The target is a DUF4286 domain-containing protein from a bacterium of the FCB group. The site on it consists mainly of a helix, the loop that follows and the edge of a β-strand, and the binder is a 115-residue nanobody. All structures and binding effects described here are computed predictions, not experimental measurements.

Target sequence: MGVYIVTINIKRQVEEEWLNWMKEEHIPDIMNAGFFNSYEIFKVVIPDTVSDEAVYQFHYRFNSIDDYYQYAEKAAPEFQRKHSEKFLGKFKASRAILKKID

Starting nanobody: EVQLVESGGGLVQTGDSLRLSCAASGSIADAHYMAWFRQAPGKQRELVARVKRDGTTEYADFAKVRFTISRDTAKQTVYLQMSSLRPEDTAVYYCAVLLSGRNYWGQGTQVTVSS

Backbone model:
């Protein structure tokens, strides 16, 4: 079992539009692909963010690392492309993959 | 936790219509979407249709003209009306609900379309 974490720094000028699109379109499309069983959205409160950006974390839970590998190979490029096309120059993203230890 | 039970599948002939139903064991009023997927033998599961909380619907290209998704949140039920069925529509049809950040899936109902 594990968690795929996407950390996004988003320009505040588009934050509301972007978060709405994430919640109503992008994340649902990712979940429909069937590699993850659940997700959670967090807004980073500490450390205090830079004045023109907000920071969010998206946690996608998976049962097997193979589910993540299949997502990364088969689906991630298209979803990442869609996000980039819509919000080019307005965000930065980083990713971590966590394995449950206990 | 929500359980989903599909019904309405069966053996039909090319050109026939079927209505699939998916009953939920609990409230789906706050579900982000309710959807129908299908999986034919040897193929990957694919989206057929989706209805979102705001009533917006989305359809796969093969379904846009021939299939209609609808929901009755008072009855905790989602429907798929299928018309002009073709042999290539033969598949197990699954109901899915995204609720509170989790995907819930039914066991599936078989639809078989003979020529």
């Amino acid at each position: 079992m594990g968690v795929y974490i996407v950390t996004i720094n988003i320009k505040r000028q588009v934050e509301e539009e972007w978060l709405n699109w994430m919640k109503e379109e992008h994340i649902p499309d990712i979940m429909n692909a069937g590699f993850f069983n659940s997700y959670e959205i967090f807004k980073v409160v500490i450390p205090d963010t830079v004045s023109d950006e907000a920071v969010y974390q998206f946690h996608y839970r998976f049962n097997s690392i193979d589910d993540y590998y299949q997502y990364a190979e088969k689906a991630a490029p298209e979803f990442q492309r869609k996000h980039s096309e819509k919000f080019l120059g307005k965000f930065k993203a980083s990713r971590a993959i966590l394995k449950k230890i206990d | 936790e929500v359980q989903l039970v599909e019904s309405g599948g069966g053996l039909v002939q090319t050109g026939d219509s079927l209505r699939l139903s998916c009953a939920a064991s609990g409230s789906i009023a706050d579900a982000h979407y309710m959807a129908w997927f299908r999986q034919a033998p040897g193929k990957q599961r694919e989206l057929v249709a989706r209805v979102k909380r705001d009533g917006t619907t989305e359809y796969a290209d093969f379904a846009k003209v021939r299939f209609t998704i609808s929901r009755d949140t008072a009855k905790q039920t989602v429907y798929l009306q299928m018309s002009s069925l073709r042999p290539e529509d033969t598949a197990v049809y699954y109901c899915a609900v995204l609720l509170s950040g989790r995907n819930y899936w039914g066991q599936g109902t078989q639809v078989t379309v003979s020529s």

Residues are numbered sequentially along each chain, not by an antibody scheme. The target's helix presents acidic Glu24, Glu25 and Asp29, nonpolar Pro28 and Met31, and polar Asn32, while its strand carries Asn37, Ser38 and Tyr39. Every mutation is in the nanobody, and each candidate is compared with its parent, the best design so far.

What does L98Y do in CDR3, where Leu98 rests against the target's Tyr39?

Result: It is predicted to be deleterious. The candidate has no reliable bound pose, so its contacts are unknown, but a bulky phenol ring may not fit where leucine sits.

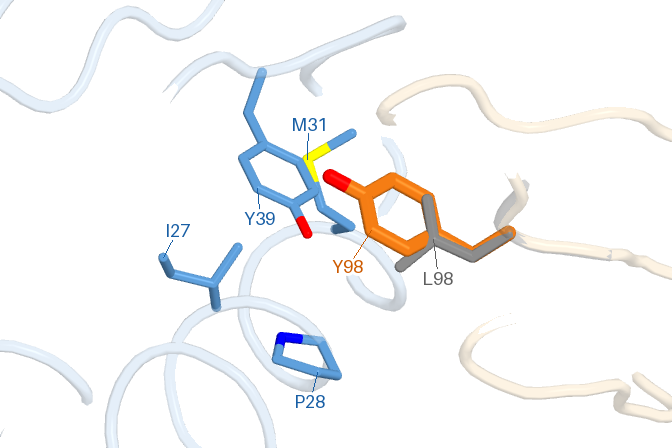
L98Y is laid onto the parent's pose, with the old side chain in gray, the new one in orange and target residues Ile27, Pro28, Met31 and Tyr39 in blue. The close-ups each come from a single predicted structure, whose polar contacts are dashed; the description keeps to bonds found in a majority of the models.

How does R102H fare, given that Arg102 of CDR3 lies against the target's Ser38?

Result: The prediction is neutral, and the parent stays. His102 touches Ser38 too, which suggests that this contact does not require arginine. Elsewhere, the nanobody's Glu58 is no longer near the like-charged target Asp29, with no evident benefit.

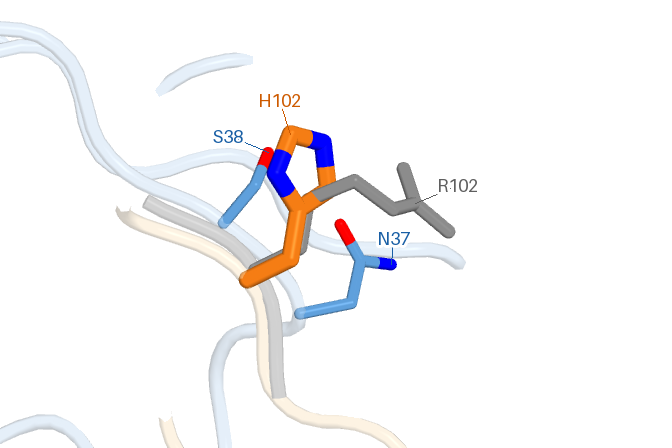
R102H is shown beside target Asn37 and Ser38.

What happens with Y33L in CDR1, where Tyr33 contacts the target's Pro28 and Asn32 and hydrogen-bonds to the latter?

Result: This mutation is predicted to be neutral and is not kept. Leu33 touches both residues without the hydrogen bond, while framework Arg45 gains a bond to the backbone of target Gly34. Either the tyrosine's bond contributes little or the new one offsets its loss.

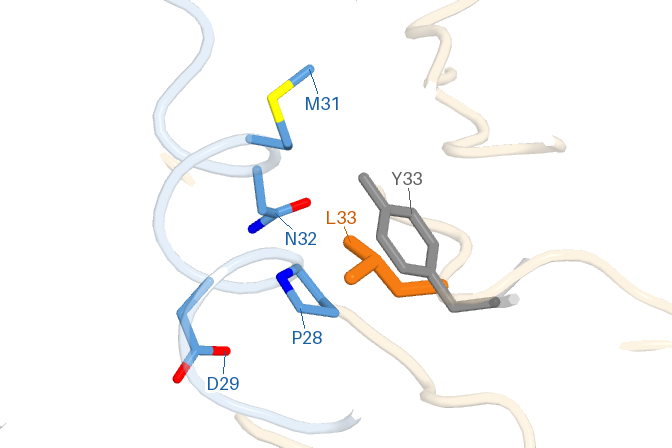
Y33L appears with target Pro28, Asp29, Met31 and Asn32.

And Y33W, which puts a larger ring in place of the same tyrosine over target Pro28 and Asn32?

Result: Y33W is predicted to be strongly beneficial, and this candidate becomes the parent. Trp33 lies across Pro28, Met31 and Asn32 and hydrogen-bonds to the backbone of Pro28. The indole probably suits this spot because it covers more of the helix while offering an NH to a backbone carbonyl. The nanobody's His32 loses contact with target Glu24, and its Glu58 is no longer close to target Asp29.

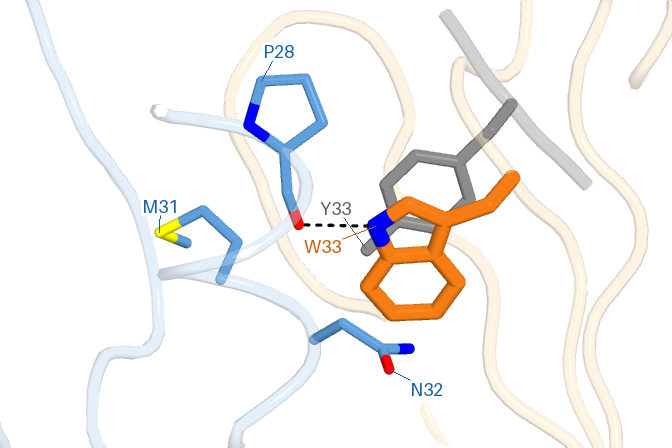
Y33W is drawn with target Pro28, Met31 and Asn32.

What comes of L98Y/G101N in CDR3? In this parent, Leu98 sits against target Pro28 and Met31, and Gly101 forms a backbone-to-backbone hydrogen bond with target Tyr39.

Result: The pair is predicted to be strongly deleterious, and no dependable pose emerges. Tyrosine at 98 is unfavorable by itself in the starting design and may be responsible, but the share of Asn101 cannot be separated.

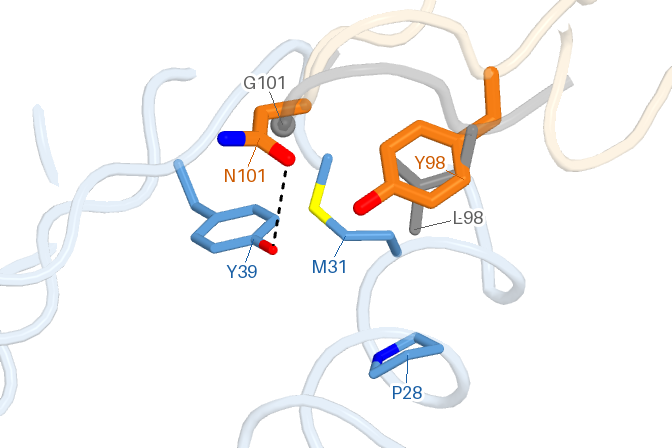
L98Y/G101N is shown with target Pro28, Met31 and Tyr39.

What is the effect of R53N in CDR2, where Arg53 forms a salt bridge with the target's Glu24?

Result: A strongly deleterious effect is predicted, with the nanobody's placement left uncertain. Asparagine is shorter and uncharged, so a plausible cause is the loss of a long, positive side chain near the acidic part of the helix.

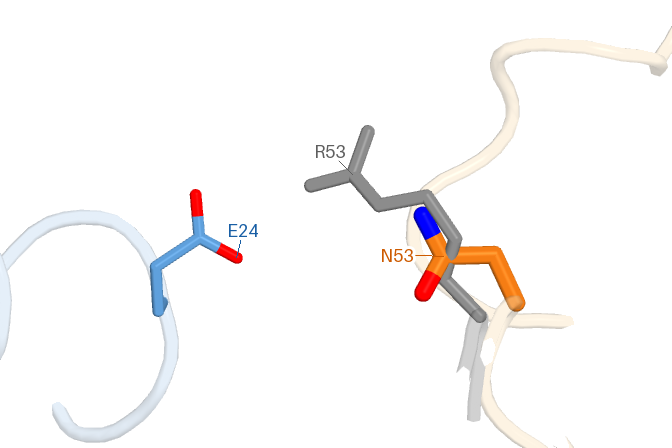
R53N appears beside target Glu24.

How does N103M fare in CDR3? Asn103 hydrogen-bonds to the backbone of target Met31 and Phe36, and its own backbone pairs with that of target Asn37.

Result: It is predicted to be neutral, so Asn103 stays. Met103 keeps the backbone pairing and leans on Met31 and Asn37, while the nanobody's Leu47 gains contact with target Asn32. The added packing may make up for the lost side-chain hydrogen bonds.

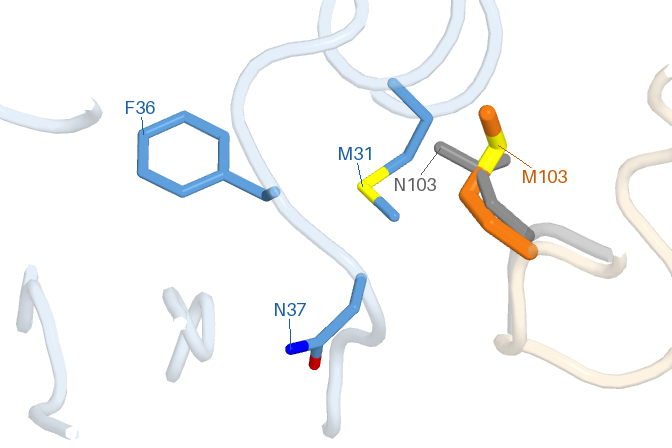
N103M is drawn with target Met31, Phe36 and Asn37.

What about N103L, which swaps the same asparagine, bonded to target Met31, Phe36 and Asn37, for a branched nonpolar residue?

Result: Again the predicted effect is neutral, and the parent is unchanged. Leu103 touches Asn37 and retains the backbone bond to it, while the nanobody's His32 loses its bond to the backbone of target Lys23. All three residues tried at 103 share the main-chain pairing, which may matter more than the side chain.

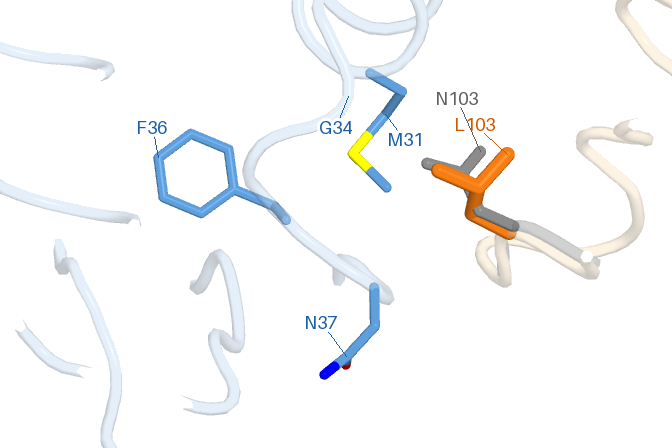
N103L is shown with target Met31, Gly34, Phe36 and Asn37.

What does L98E do, placing a charge where Leu98 meets target Pro28 and Met31?

Result: The mutation is predicted to be strongly deleterious. There is no trustworthy pose to inspect, but a carboxylate would probably be costly to bury against nonpolar residues, particularly on an already acidic helix.

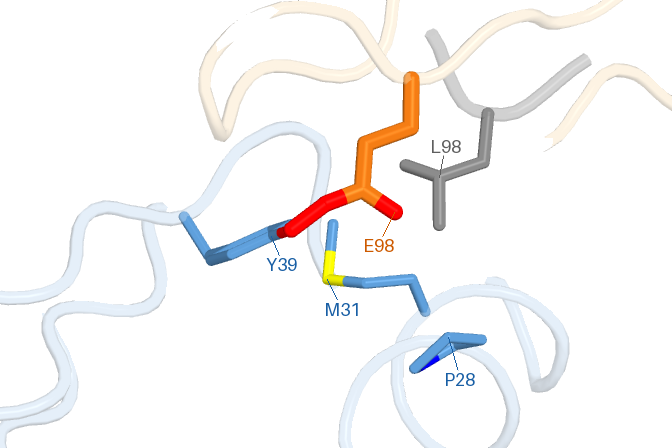
L98E appears with target Pro28, Met31 and Tyr39.

What follows from G101R, which adds a long side chain where Gly101 meets target Tyr39 through a backbone hydrogen bond alone?

Result: G101R is predicted to be beneficial and joins Y33W in the parent. Arg101 keeps the backbone bond and also rests against Tyr39. Arginine's long chain and flat, charged tip suit an aromatic neighbor, so this packing is the likely gain. It comes even though the nanobody's His32 loses its bond to the backbone of target Lys23.

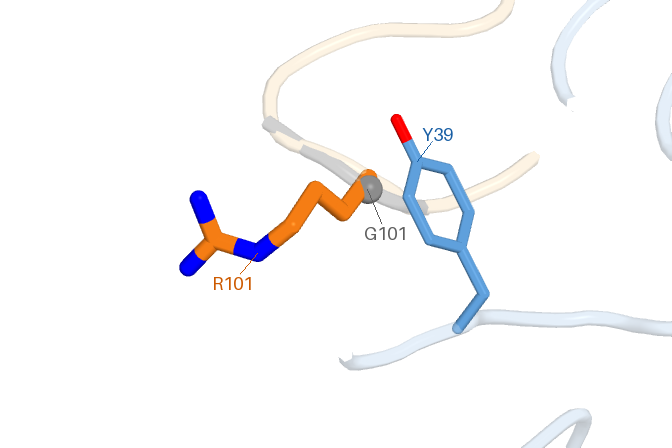
G101R is drawn beside target Tyr39.

How does W33L/R53N fare? Trp33 covers target Pro28, Met31 and Asn32 and bonds to the Pro28 backbone, while Arg53 now only grazes target Glu24.

Result: Together they are predicted to be strongly deleterious, and the complex cannot be modelled with confidence. Both may contribute, since leucine at 33 only matches the original tyrosine and R53N alone is unfavorable in an earlier parent.

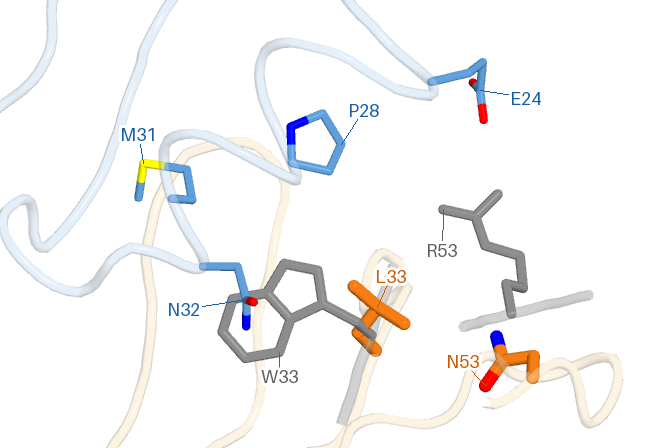
W33L/R53N is laid onto the parent's pose, with target Glu24, Pro28, Met31 and Asn32.

What happens with R50L/R102K? Arg50 of CDR2 makes a salt bridge with target Asp29 and a hydrogen bond with target Asn32, and Arg102 touches target Ser38.

Result: This candidate is predicted to be strongly deleterious. Leu50 makes neither polar interaction and just brushes Asn32, Lys102 still touches Ser38, and the nanobody's Asn103 stops packing against target Met31. The larger change in contacts is at position 50, which suggests the cause lies there, although neither mutation is tested alone.

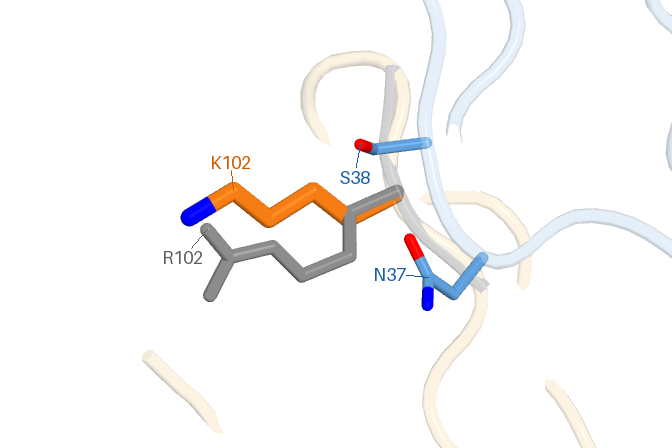
R102K is shown with target Asn37 and Ser38.

What happens with M34L/R50T? Met34 of CDR1 has no consistent contact with the target, and Arg50 engages target Asp29 and Asn32 as before.

Result: A beneficial effect is predicted, and both mutations are carried forward. Thr50 gives up the salt bridge but hydrogen-bonds to Asn32 and packs against it, and framework Phe37 gains contact with target Gly34. Set beside the Leu50 candidate, this suggests that a polar partner for Asn32 matters more here than a positive charge. Leu34 has no consistent target contact either, but it could act through the nanobody's fold, so the credit belongs to the pair.

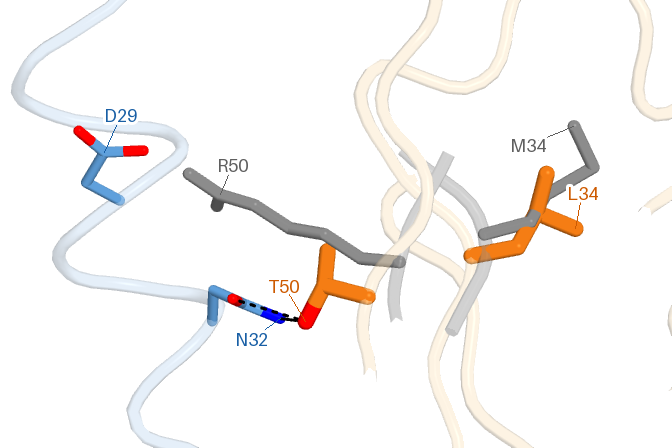
M34L/R50T appears with target Asp29 and Asn32.

What is the effect of L98I, which exchanges the leucine against target Pro28 and Met31 for its isomer?

Result: It is predicted to be strongly deleterious, with no well-defined pose. Size and nonpolar character are preserved, so shape is the likely issue: isoleucine branches closer to the backbone and may not fill the same space.

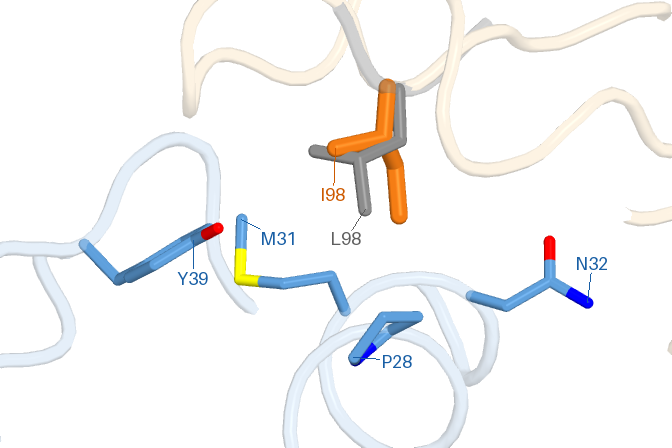
L98I is drawn with target Pro28, Met31, Asn32 and Tyr39.

What comes of T50K/L98Y, where Thr50 bonds to and touches target Asn32 and Leu98 contacts target Pro28 and Met31?

Result: The prediction is strongly deleterious, and the binding geometry is unresolved. Every candidate with Tyr98 falls behind its parent, so this one says little about lysine at 50.

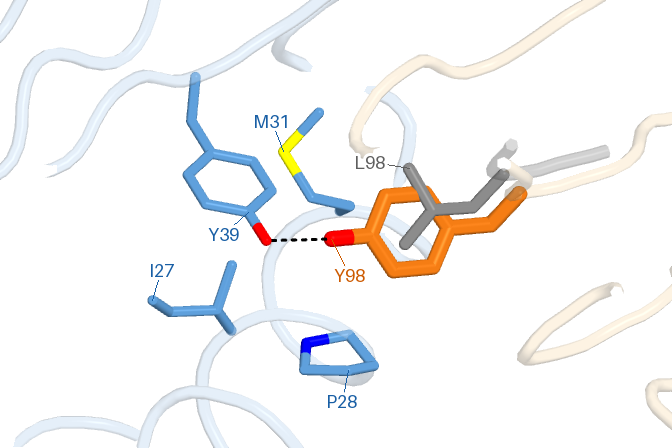
L98Y is shown with target Ile27, Pro28, Met31 and Tyr39.

How does R102L fare, making the side chain against target Ser38 nonpolar?

Result: R102L is predicted to be deleterious. Leu102 still touches Ser38. Elsewhere in the nanobody, Asn103 loses its packing against target Met31, and Arg53 regains its salt bridge with target Glu24. These contacts do not clearly explain the outcome, though the tolerance of histidine hints that position 102 prefers a polar residue.

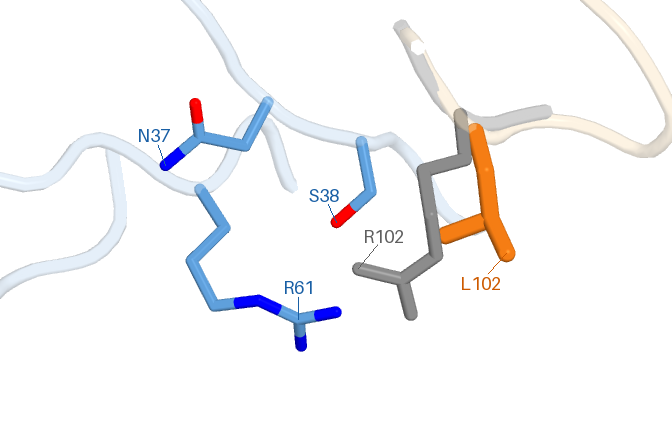
R102L appears with target Asn37, Ser38 and Arg61.

What about T50Y/L98I, which alters both the threonine bonded to target Asn32 and the leucine against target Pro28 and Met31?

Result: The combination is predicted to be strongly deleterious and yields no credible pose. L98I alone does the same in this parent, so the effect of Tyr50 remains unknown.

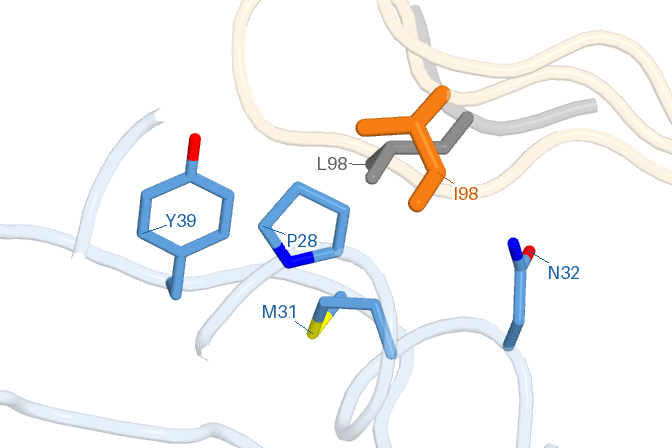
L98I is shown among target Pro28, Met31, Asn32 and Tyr39.

What does W33F do, given that Trp33 spans target Pro28, Met31 and Asn32 and hydrogen-bonds to the Pro28 backbone?

Result: A strongly deleterious effect is predicted. Phe33 retains Met31 and Asn32 but loses both interactions with Pro28. Framework Gln44 also loses a hydrogen bond to target Gln70, while the nanobody's Arg53 regains its salt bridge with target Glu24. An aromatic ring alone seems insufficient, which supports a role for the indole's reach and its NH.

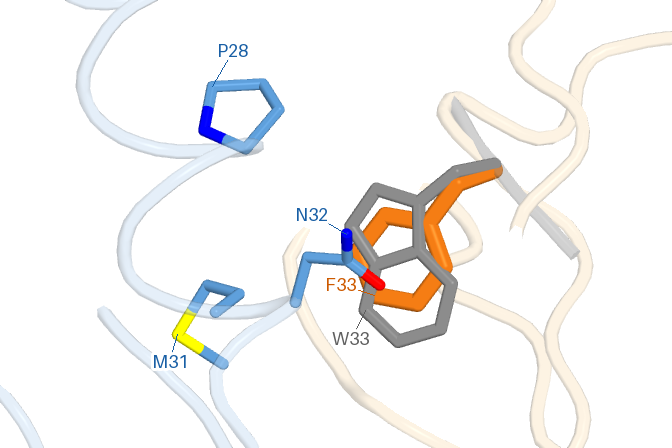
W33F is drawn with target Pro28, Met31 and Asn32.

What follows from L98V, which shortens the side chain facing target Pro28 and Met31?

Result: It is predicted to be strongly deleterious, and the nanobody cannot be placed reliably. Valine branches next to the backbone, as isoleucine does, and has less reach, so it probably cannot reproduce leucine's fit.

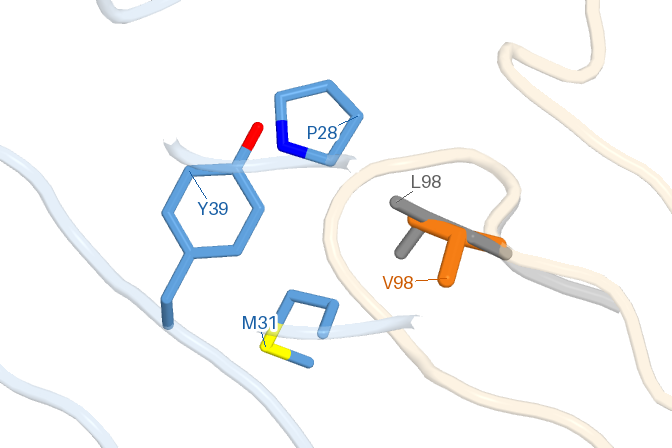
L98V appears with target Pro28, Met31 and Tyr39.

Which design is best overall?

It is Y33W/M34L/R50T/G101R. Relative to the start, these mutations together are predicted to be strongly beneficial, and the interface is modelled with confidence.

Its sequence: EVQLVESGGGLVQTGDSLRLSCAASGSIADAHWLAWFRQAPGKQRELVATVKRDGTTEYADFAKVRFTISRDTAKQTVYLQMSSLRPEDTAVYYCAVLLSRRNYWGQGTQVTVSS

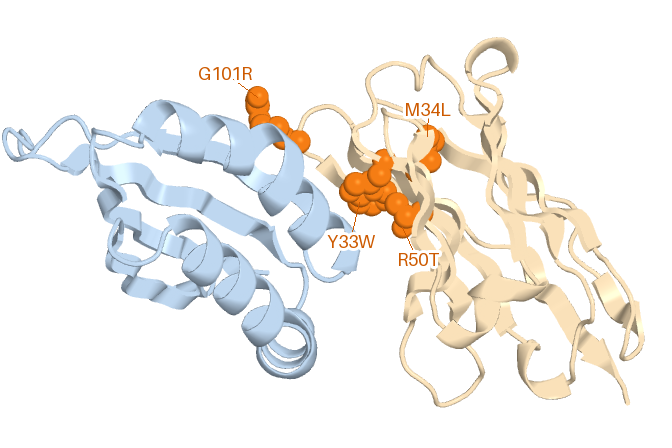
The whole final complex is shown with the target in pale blue, the nanobody in pale orange and the side chains that differ from the start as orange spheres.

What does this target want from a binder?

The predictions favor close coverage of the target's Pro28 and Met31 by tryptophan at nanobody position 33, which also bonds to the helix backbone, and leucine at 98. At 50 they favor a hydrogen-bonding partner for target Asn32, with threonine, tested only alongside Leu34, doing best. Along the target's strand, nanobody positions 101 and 103 pair through their backbones with target Tyr39 and Asn37. Arginine at 101 adds packing, while 103 accepts asparagine, methionine or leucine.

Around this core, the nanobody's Lys52 forms a salt bridge with target Asp29, framework Phe37 and Arg45 meet the target around Gly34, and framework Gln44 bonds to target Gln70 and Lys74, though no mutation tests these positions.

The predictions argue against smaller residues at 33, against tyrosine, glutamate, isoleucine or valine at 98, and against leucine at 102 and possibly at 50. They also favor arginine over asparagine at 53, even though its salt bridge with target Glu24 comes and goes between models.